The binder covered a largely hydrophobic stretch of strands and adjoining loops, edged with charged residues, on Schizosaccharomyces pombe rpa43, a subunit of DNA-directed RNA polymerase I. All complexes were modelled, so both structures and binding outcomes were predictions rather than measurements.

Target sequence: MPDLSLYKQTVDLYLSIAPGHSRDPLNAIQEHMDSMILSKLPRINGIVLAYDNIRFLEKSAKVMYDSPFSFIWVRVDVLVFSPKKGDCLEGKINLVSPSHIGLLILGIFNASIPRKSIPKDWIFIEPDTTEEQGRWKTNDGNILEPGKDLEFVVDGIQREAGLTMVQGTLANS

Starting binder, a 122-residue nanobody: QVQLQESGGGLVQPGGSLRLSCAASGFTSRLYVDYWVRQAPEKGLEWVSTILGNSGKTYYKDSVKGRFTVSRDNAKNTLYLQMNSLKPEDAAQYYCARVSVPMSSVPAKAYRGQGTQVTVSS

The two are predicted to dock like this:
């Protein structure tokens, strides 16, 4: 059964409250959390997709001596995408080439299966026109083409220039 | 318990519009991701659109970008898919789905409604 690699995580964050939000600190914190959506943060093991249940851990915010901002500890629940090596995921194929298969997980997360992770006895079938993508044919005769679902095993996570890519493997499958 | 129920399907002419609704009930957490999938006869499920939890960020399959809009009304616990400029290839059974994490620290669980039929006559 494929995993979704989505987990709840409760985190404590030290967040600023701008002077314009001093009368509505909850709204200030909500704006912070909104800005963190689809981000990976140091204390959050994964990419944040949603948050809920904001709690202030202090009765009042601290004012820094030479800053117009005040700061407060909050506790918040987050939904995170946190795939690990060995997880079985399912993606929708969106790119087929002789060098790799590209997929989307939940329509959001990029995944790639490089040629070295595609079984050697599978055959790439060239497209009929330049406007079409090719297909991969498995040793069982199944056709992998754009729009098809594909289960794969997570082989790693690559983060480069702010982009996150799930690296997958079909080897030994 | 938890339930997703789609409505708003029907017959529409090419170029027409339709708005699908998905009523969510029984969910106690706001930690979820909602999405629309569709299935044409003798085909697999095809992802259409995703909307993230309380941020509302949206994502679309390339072939529906600019024509479809996913949205959510949190007060009504209802997910929407506005479909404009409909084409014959959009005809399918449409399902809303939600991925939500239970109260415990376990992997997320996916929920899917019964679907609603969209037919585009040419």
């Amino acid at each position: 059964m494929p995993d979704l690699s989505l987990y709840k995580q409760t985190v404590d964050l030290y967040l600023s409250i701008a002077p314009g939000h001093s009368r509505d600190p909850l709204n200030a914190i909500q704006e912070h959390m909104d800005s963190m959506i689809l981000s990976k943060l140091p204390r959050i093991n994964g990419i944040v997709l949603a948050y809920d249940n904001i709690r202030f851990l202090e009765k009042s915010a601290k004012v820094m001596y030479d800053s117009p901002f005040s700061f407060i500890w909050v506790r918040v629940d987050v939904l995170v995408f946190s795939p690990k090596k060995g997880d079985c995921l399912e993606g929708k194929i969106n790119l087929v080439s002789p060098s790799h298969i590209g997929l989307l997980i939940l329509g959001i997360f990029n995944a790639s299966i490089p040629r070295k992770s595609i079984p050697k006895d599978w055959i790439f079938i060239e497209p009929d026109t330049t406007e079409e993508q090719g297909r991969w044919k498995t040793n069982d005769g199944n056709i992998l083409e754009p729009g098809k679902d594909l289960e794969f095993v997570v082989d790693g996570i690559q983060r480069e220039a702010g982009l996150t890519m799930v690296q997958g493997t079909l080897a030994n499958s | 318990q938890v339930q997703l129920q789609e409505s708003g399907g029907g017959l529409v002419q090419p170029g027409g519009s339709l708005r699908l609704s998905c009523a969510a009930s029984g969910f106690t957490s706001r930690l979820y991701v909602d999405y629309w999938v569709r299935q044409a006869p003798e085909k697999g499920l095809e992802w259409v659109s995703t909307i993230l939890g309380n941020s509302g960020k949206t994502y679309y399959k390339d072939s529906v970008k600019g024509r479809f809009t996913v949205s959510r009304d949190n007060a009504k616990n209802t997910l929407y898919l506005q479909m404009n400029s409909l084409k014959p290839e959009d005809a399918a059974q449409y399902y809303c789905a939600r991925v939500s994490v239970p109260m415990s620290s376990v992997p997320a669980k996916a929920y899917r409604g019964q679907g609603t039929q969209v037919t585009v006559s040419s």

Numbering ran sequentially along each chain and followed no antibody scheme. Each variant was made from, and compared with, the best design so far, called the parent.

The first swap, Y32P, replaced a CDR1 tyrosine that only grazed target A50 and L79. Predicted binding dropped sharply, and the parent was kept. The variant could not be placed reliably on the target. Since the tyrosine made so little contact, proline probably acted through the backbone, disturbing the neighbouring binder residue L31, which lay extensively against the target's strands.

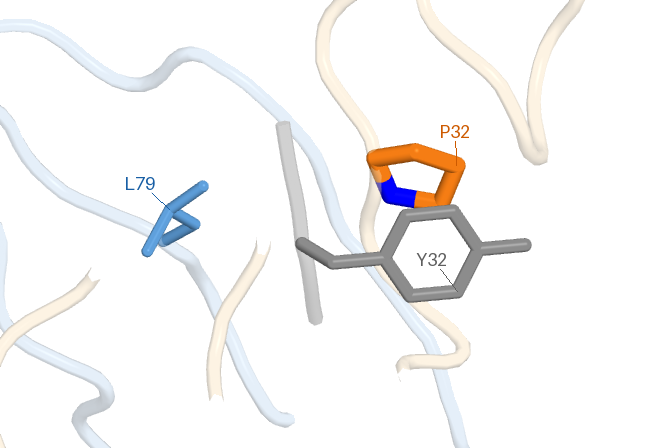
Y32P is shown near target L79, with the old side chain gray, the new one orange and the target residue blue. Each close-up shows one of several predicted models, with close polar atoms joined by dashes; the discussion ignores those that don't recur across predictions.

V33D+M103F changed a CDR1 valine resting on target L49 and a CDR3 methionine that brushed target K8. Relative to the parent, computed binding deteriorated severely, and the pair was discarded. No dependable pose emerged. A carboxylate facing leucine was a plausible cause, but the two swaps were not separated.

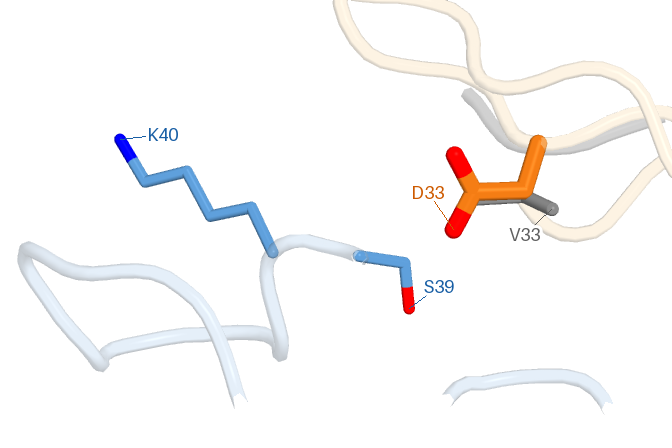
V33D is shown with target S39 and K40, the old binder superimposed on the new pose.

R30N replaced a CDR1 arginine that lay against target D52, forming a salt bridge and a backbone hydrogen bond with it. This variant underperformed the parent in predicted binding and was set aside. Its placement was uncertain. The short, neutral asparagine presumably could not replace the charge pairing.

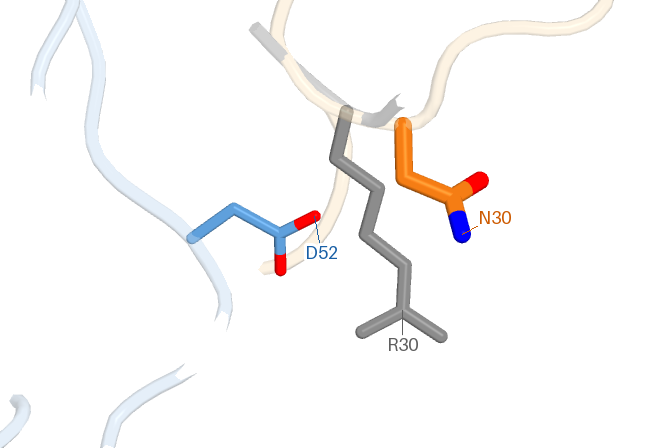
R30N is shown beside target D52.

Y32H put histidine in place of the tyrosine skimming target A50 and L79. The predicted binding call was essentially no change, so the parent stayed. Histidine touched the same pair just as lightly. Binder S104 gained a hydrogen bond to target K8, while binder R30 lost its backbone bond to target D52, and binder L31 and Y35 lost packing against target L79 and L106, respectively. The tyrosine itself appeared dispensable.

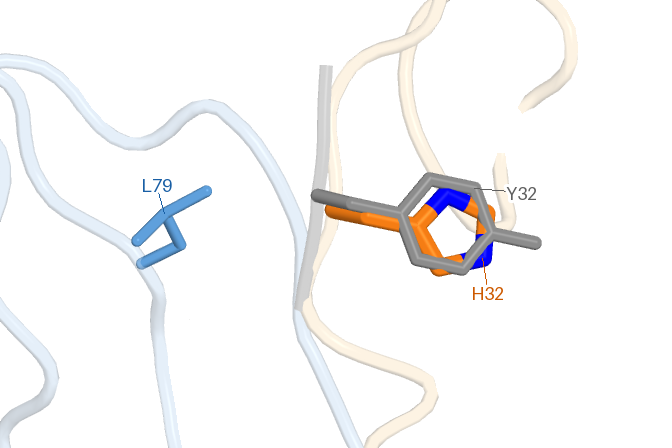
Y32H is shown beside target L79.

V33Y+Y35F altered two CDR1 residues, the valine against target L49 and the tyrosine against target L106. Given this pair, modelled binding dropped, and neither swap was kept. The binding geometry remained unresolved. A ring may have crowded position 33, or the hydroxyl at 35 may have mattered.

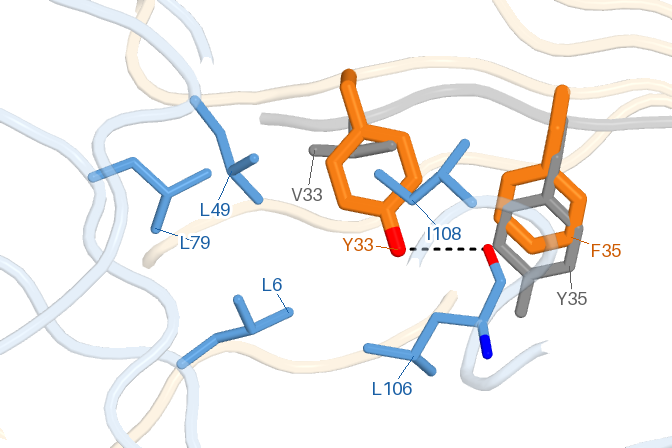
V33Y+Y35F is shown among target L6, L49, L79, L106 and I108.

Y32H+V106T combined the histidine swap, near target A50 and L79, with replacement of a CDR3 valine in glancing contact with target L6 and Y7. Predicted binding improved, and the variant became the parent. H32 kept its light contacts, and T106 brushed only target L6. Because Y32H alone had been neutral, the gain pointed to V106T, by itself or together with the histidine. These contacts did not explain it.

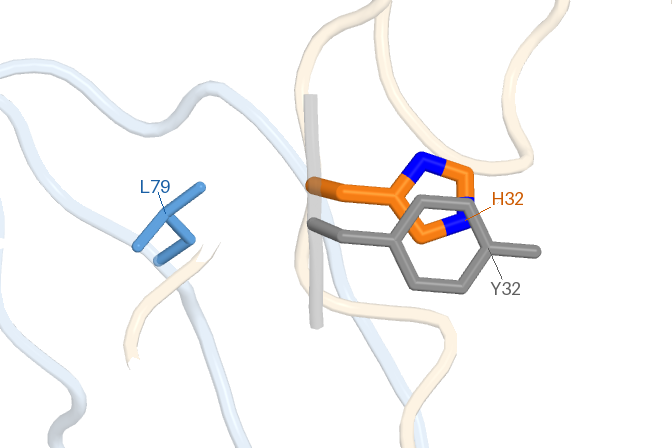
The Y32H swap of Y32H+V106T is shown near target L79.

L52I exchanged a CDR2 leucine, then seated against target I37 and L38, for its isomer. The variant far outperformed the parent in computed binding and replaced it. Isoleucine held both contacts and also reached target I108. Branching closer to the backbone probably fitted this hydrophobic patch better, bridging two target loops without added bulk.

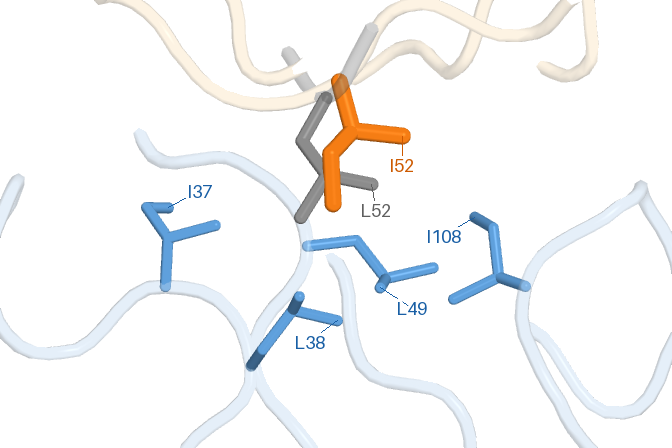
L52I is shown with target I37, L38, L49 and I108.

P107K replaced a CDR3 proline that scarcely met target L6 and Y7. The predicted call was a gain, and the swap was carried forward. Lysine formed a salt bridge with target D3 and lay along target Y7, while binder Y59 lost its packing against target L38. Closer contact with Y7 or release of proline's backbone constraint could have explained the gain as readily as the charge.

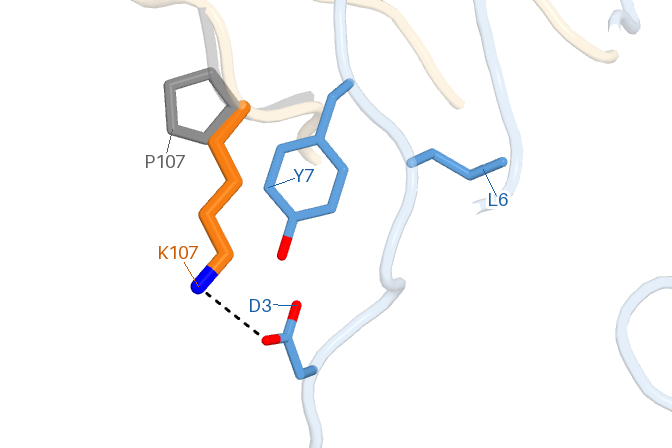
P107K is shown with target D3, L6 and Y7.

A108F changed a CDR3 alanine that sat against target L6 and shared a backbone-to-backbone hydrogen bond with it. Expected binding fell steeply, and alanine stayed. No convincing pose was found. The close approach of the two backbones likely left no room for a phenyl ring.

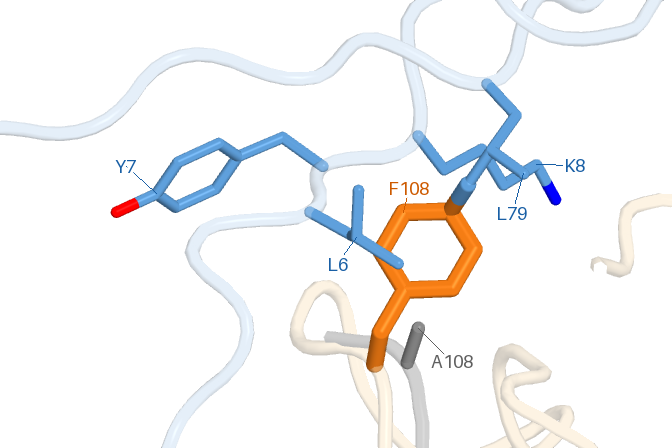
A108F is shown with target L6, Y7, K8 and L79.

K107A trimmed the lysine that paired with target D3 and leaned on target Y7. Predicted binding persisted about unchanged, and the parent kept its lysine. Alanine lost the salt bridge but still met Y7, and binder Y59 and V99 picked up contacts with target G107 and L106, respectively. The charge therefore seemed optional, and the earlier gain may have come mostly from removing proline.

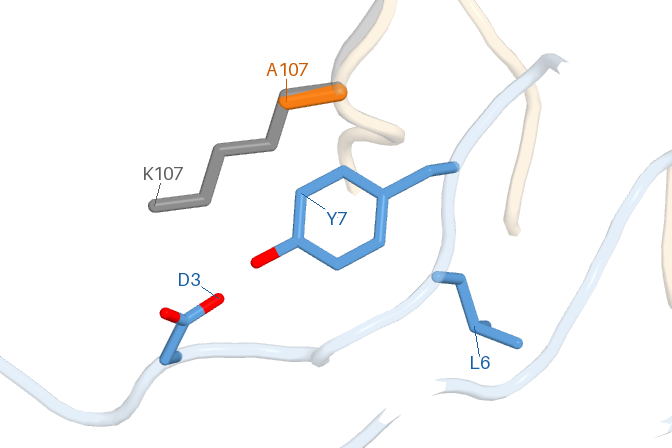
K107A is shown with target D3, L6 and Y7.

Y35W+A110I enlarged both the CDR1 tyrosine on target L106 and a CDR3 alanine just within reach of target L4. The variant fell short of the parent in modelled binding and was dropped. Tryptophan stayed against L106 and added a hydrogen bond to its backbone, isoleucine settled on L4, and binder Y59 shifted from target I108 to L38. The added contacts did not account for the loss; strain from either larger side chain, or the Y59 shift, might have.

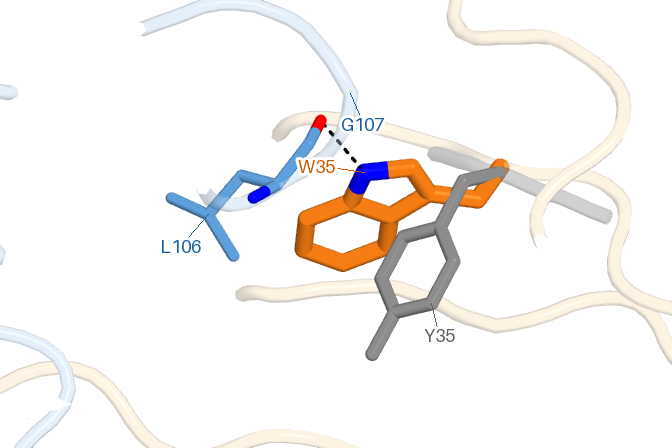
The Y35W swap is shown with target L106 and G107.

N54F replaced a CDR2 asparagine that rested on target Y51 and hydrogen-bonded to its backbone. The computed binding call was a loss, leaving the parent in place. Phenylalanine made only faint contact with Y51. Binder I52 slipped off target I108, while binder Y59 regained target L38. Losing the amide's hydrogen bond probably loosened the seating of CDR2.

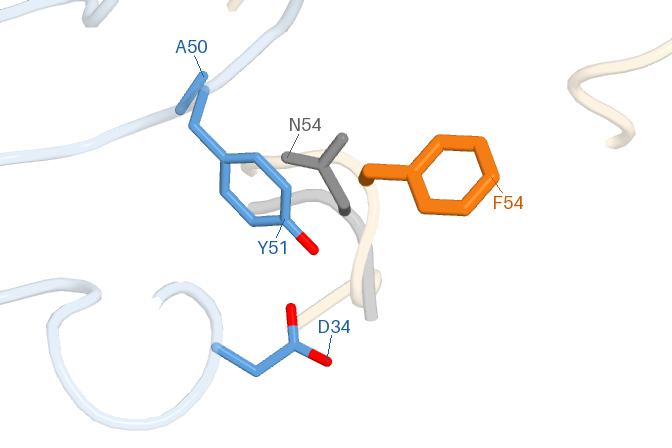
N54F is shown with target D34, A50 and Y51.

H32V revisited the CDR1 position at the fringe of target A50 and L79. Predicted binding rose slightly, and this variant became the parent. Valine made the same marginal contacts, which offered no explanation. Its preference for an extended backbone may have steadied the loop.

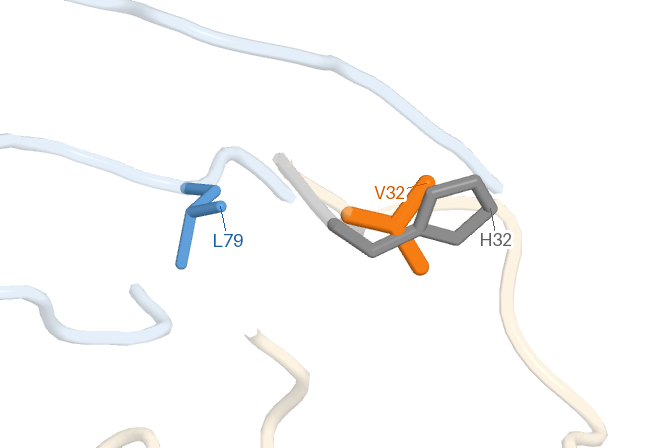
H32V is shown beside target L79.

K57P+K107T replaced two lysines, one in CDR2 against target I37 and one in CDR3 engaging target D3 and Y7. Relative to the parent, modelled binding held roughly level, and the pair was not adopted. Proline retained the I37 contact, whereas threonine only skimmed target D3, L6 and Y7. Binder V99 gained target L106, and binder N54 lost both its hydrogen bond and its packing with target Y51. The salt bridge again looked dispensable, and the result suggested that N54F had suffered from the added ring as well as the missing bond.

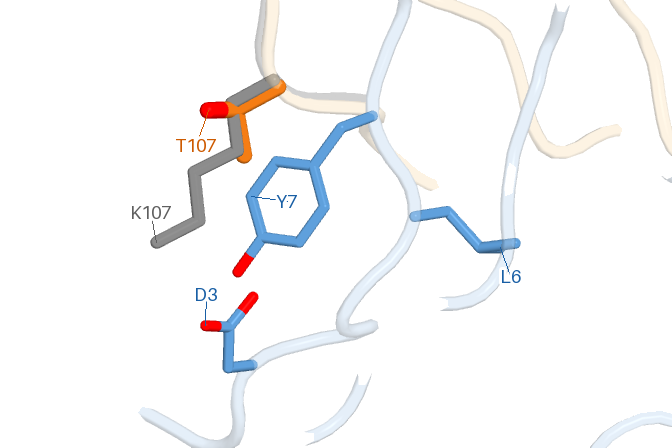
The K107T swap is shown with target D3, L6 and Y7.

The best design overall carried Y32V+L52I+V106T+P107K. Its predicted binding was far better than that of the starting nanobody, and its interface was modelled with confidence.

Final sequence: QVQLQESGGGLVQPGGSLRLSCAASGFTSRLVVDYWVRQAPEKGLEWVSTIIGNSGKTYYKDSVKGRFTVSRDNAKNTLYLQMNSLKPEDAAQYYCARVSVPMSSTKAKAYRGQGTQVTVSS

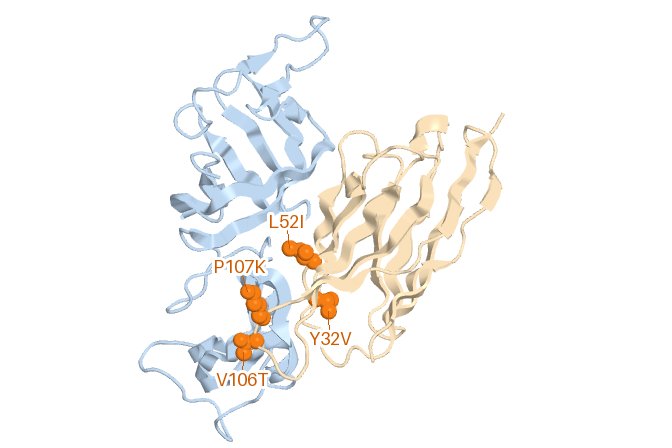
The whole final complex is shown with the target pale blue, the binder pale orange and the side chains that differ from the start as orange spheres.

Taken together, the predictions favored a binder that met this target's leucines and isoleucines with closely fitted nonpolar side chains. The clearest preference was for isoleucine at binder position 52, against target L38 and I108. Binder L31 spread across the strands, V33 met target L49, Y35 covered target L106, and framework W47 lay on target K92, L104 and G107, although L31 and W47 were never varied. Among polar residues, arginine was preferred to asparagine at binder position 30, beside target D52, though the final model lacked their salt bridge. Asparagine was preferred to phenylalanine at 54, beside target Y51.

In CDR3, the models favored a small A108 and a threonine at 106, whose backbones bonded to those of target L6 and K8, respectively. Binder position 107 accepted lysine, alanine or, in a paired swap, threonine, while position 32 in CDR1 mildly preferred valine. The predictions argued against proline at 32 or 107 and phenylalanine at 54 or 108. Less certainly, since the evidence came from paired swaps, they also argued against charge or bulk at 33 and enlargement of 35 and 110 together.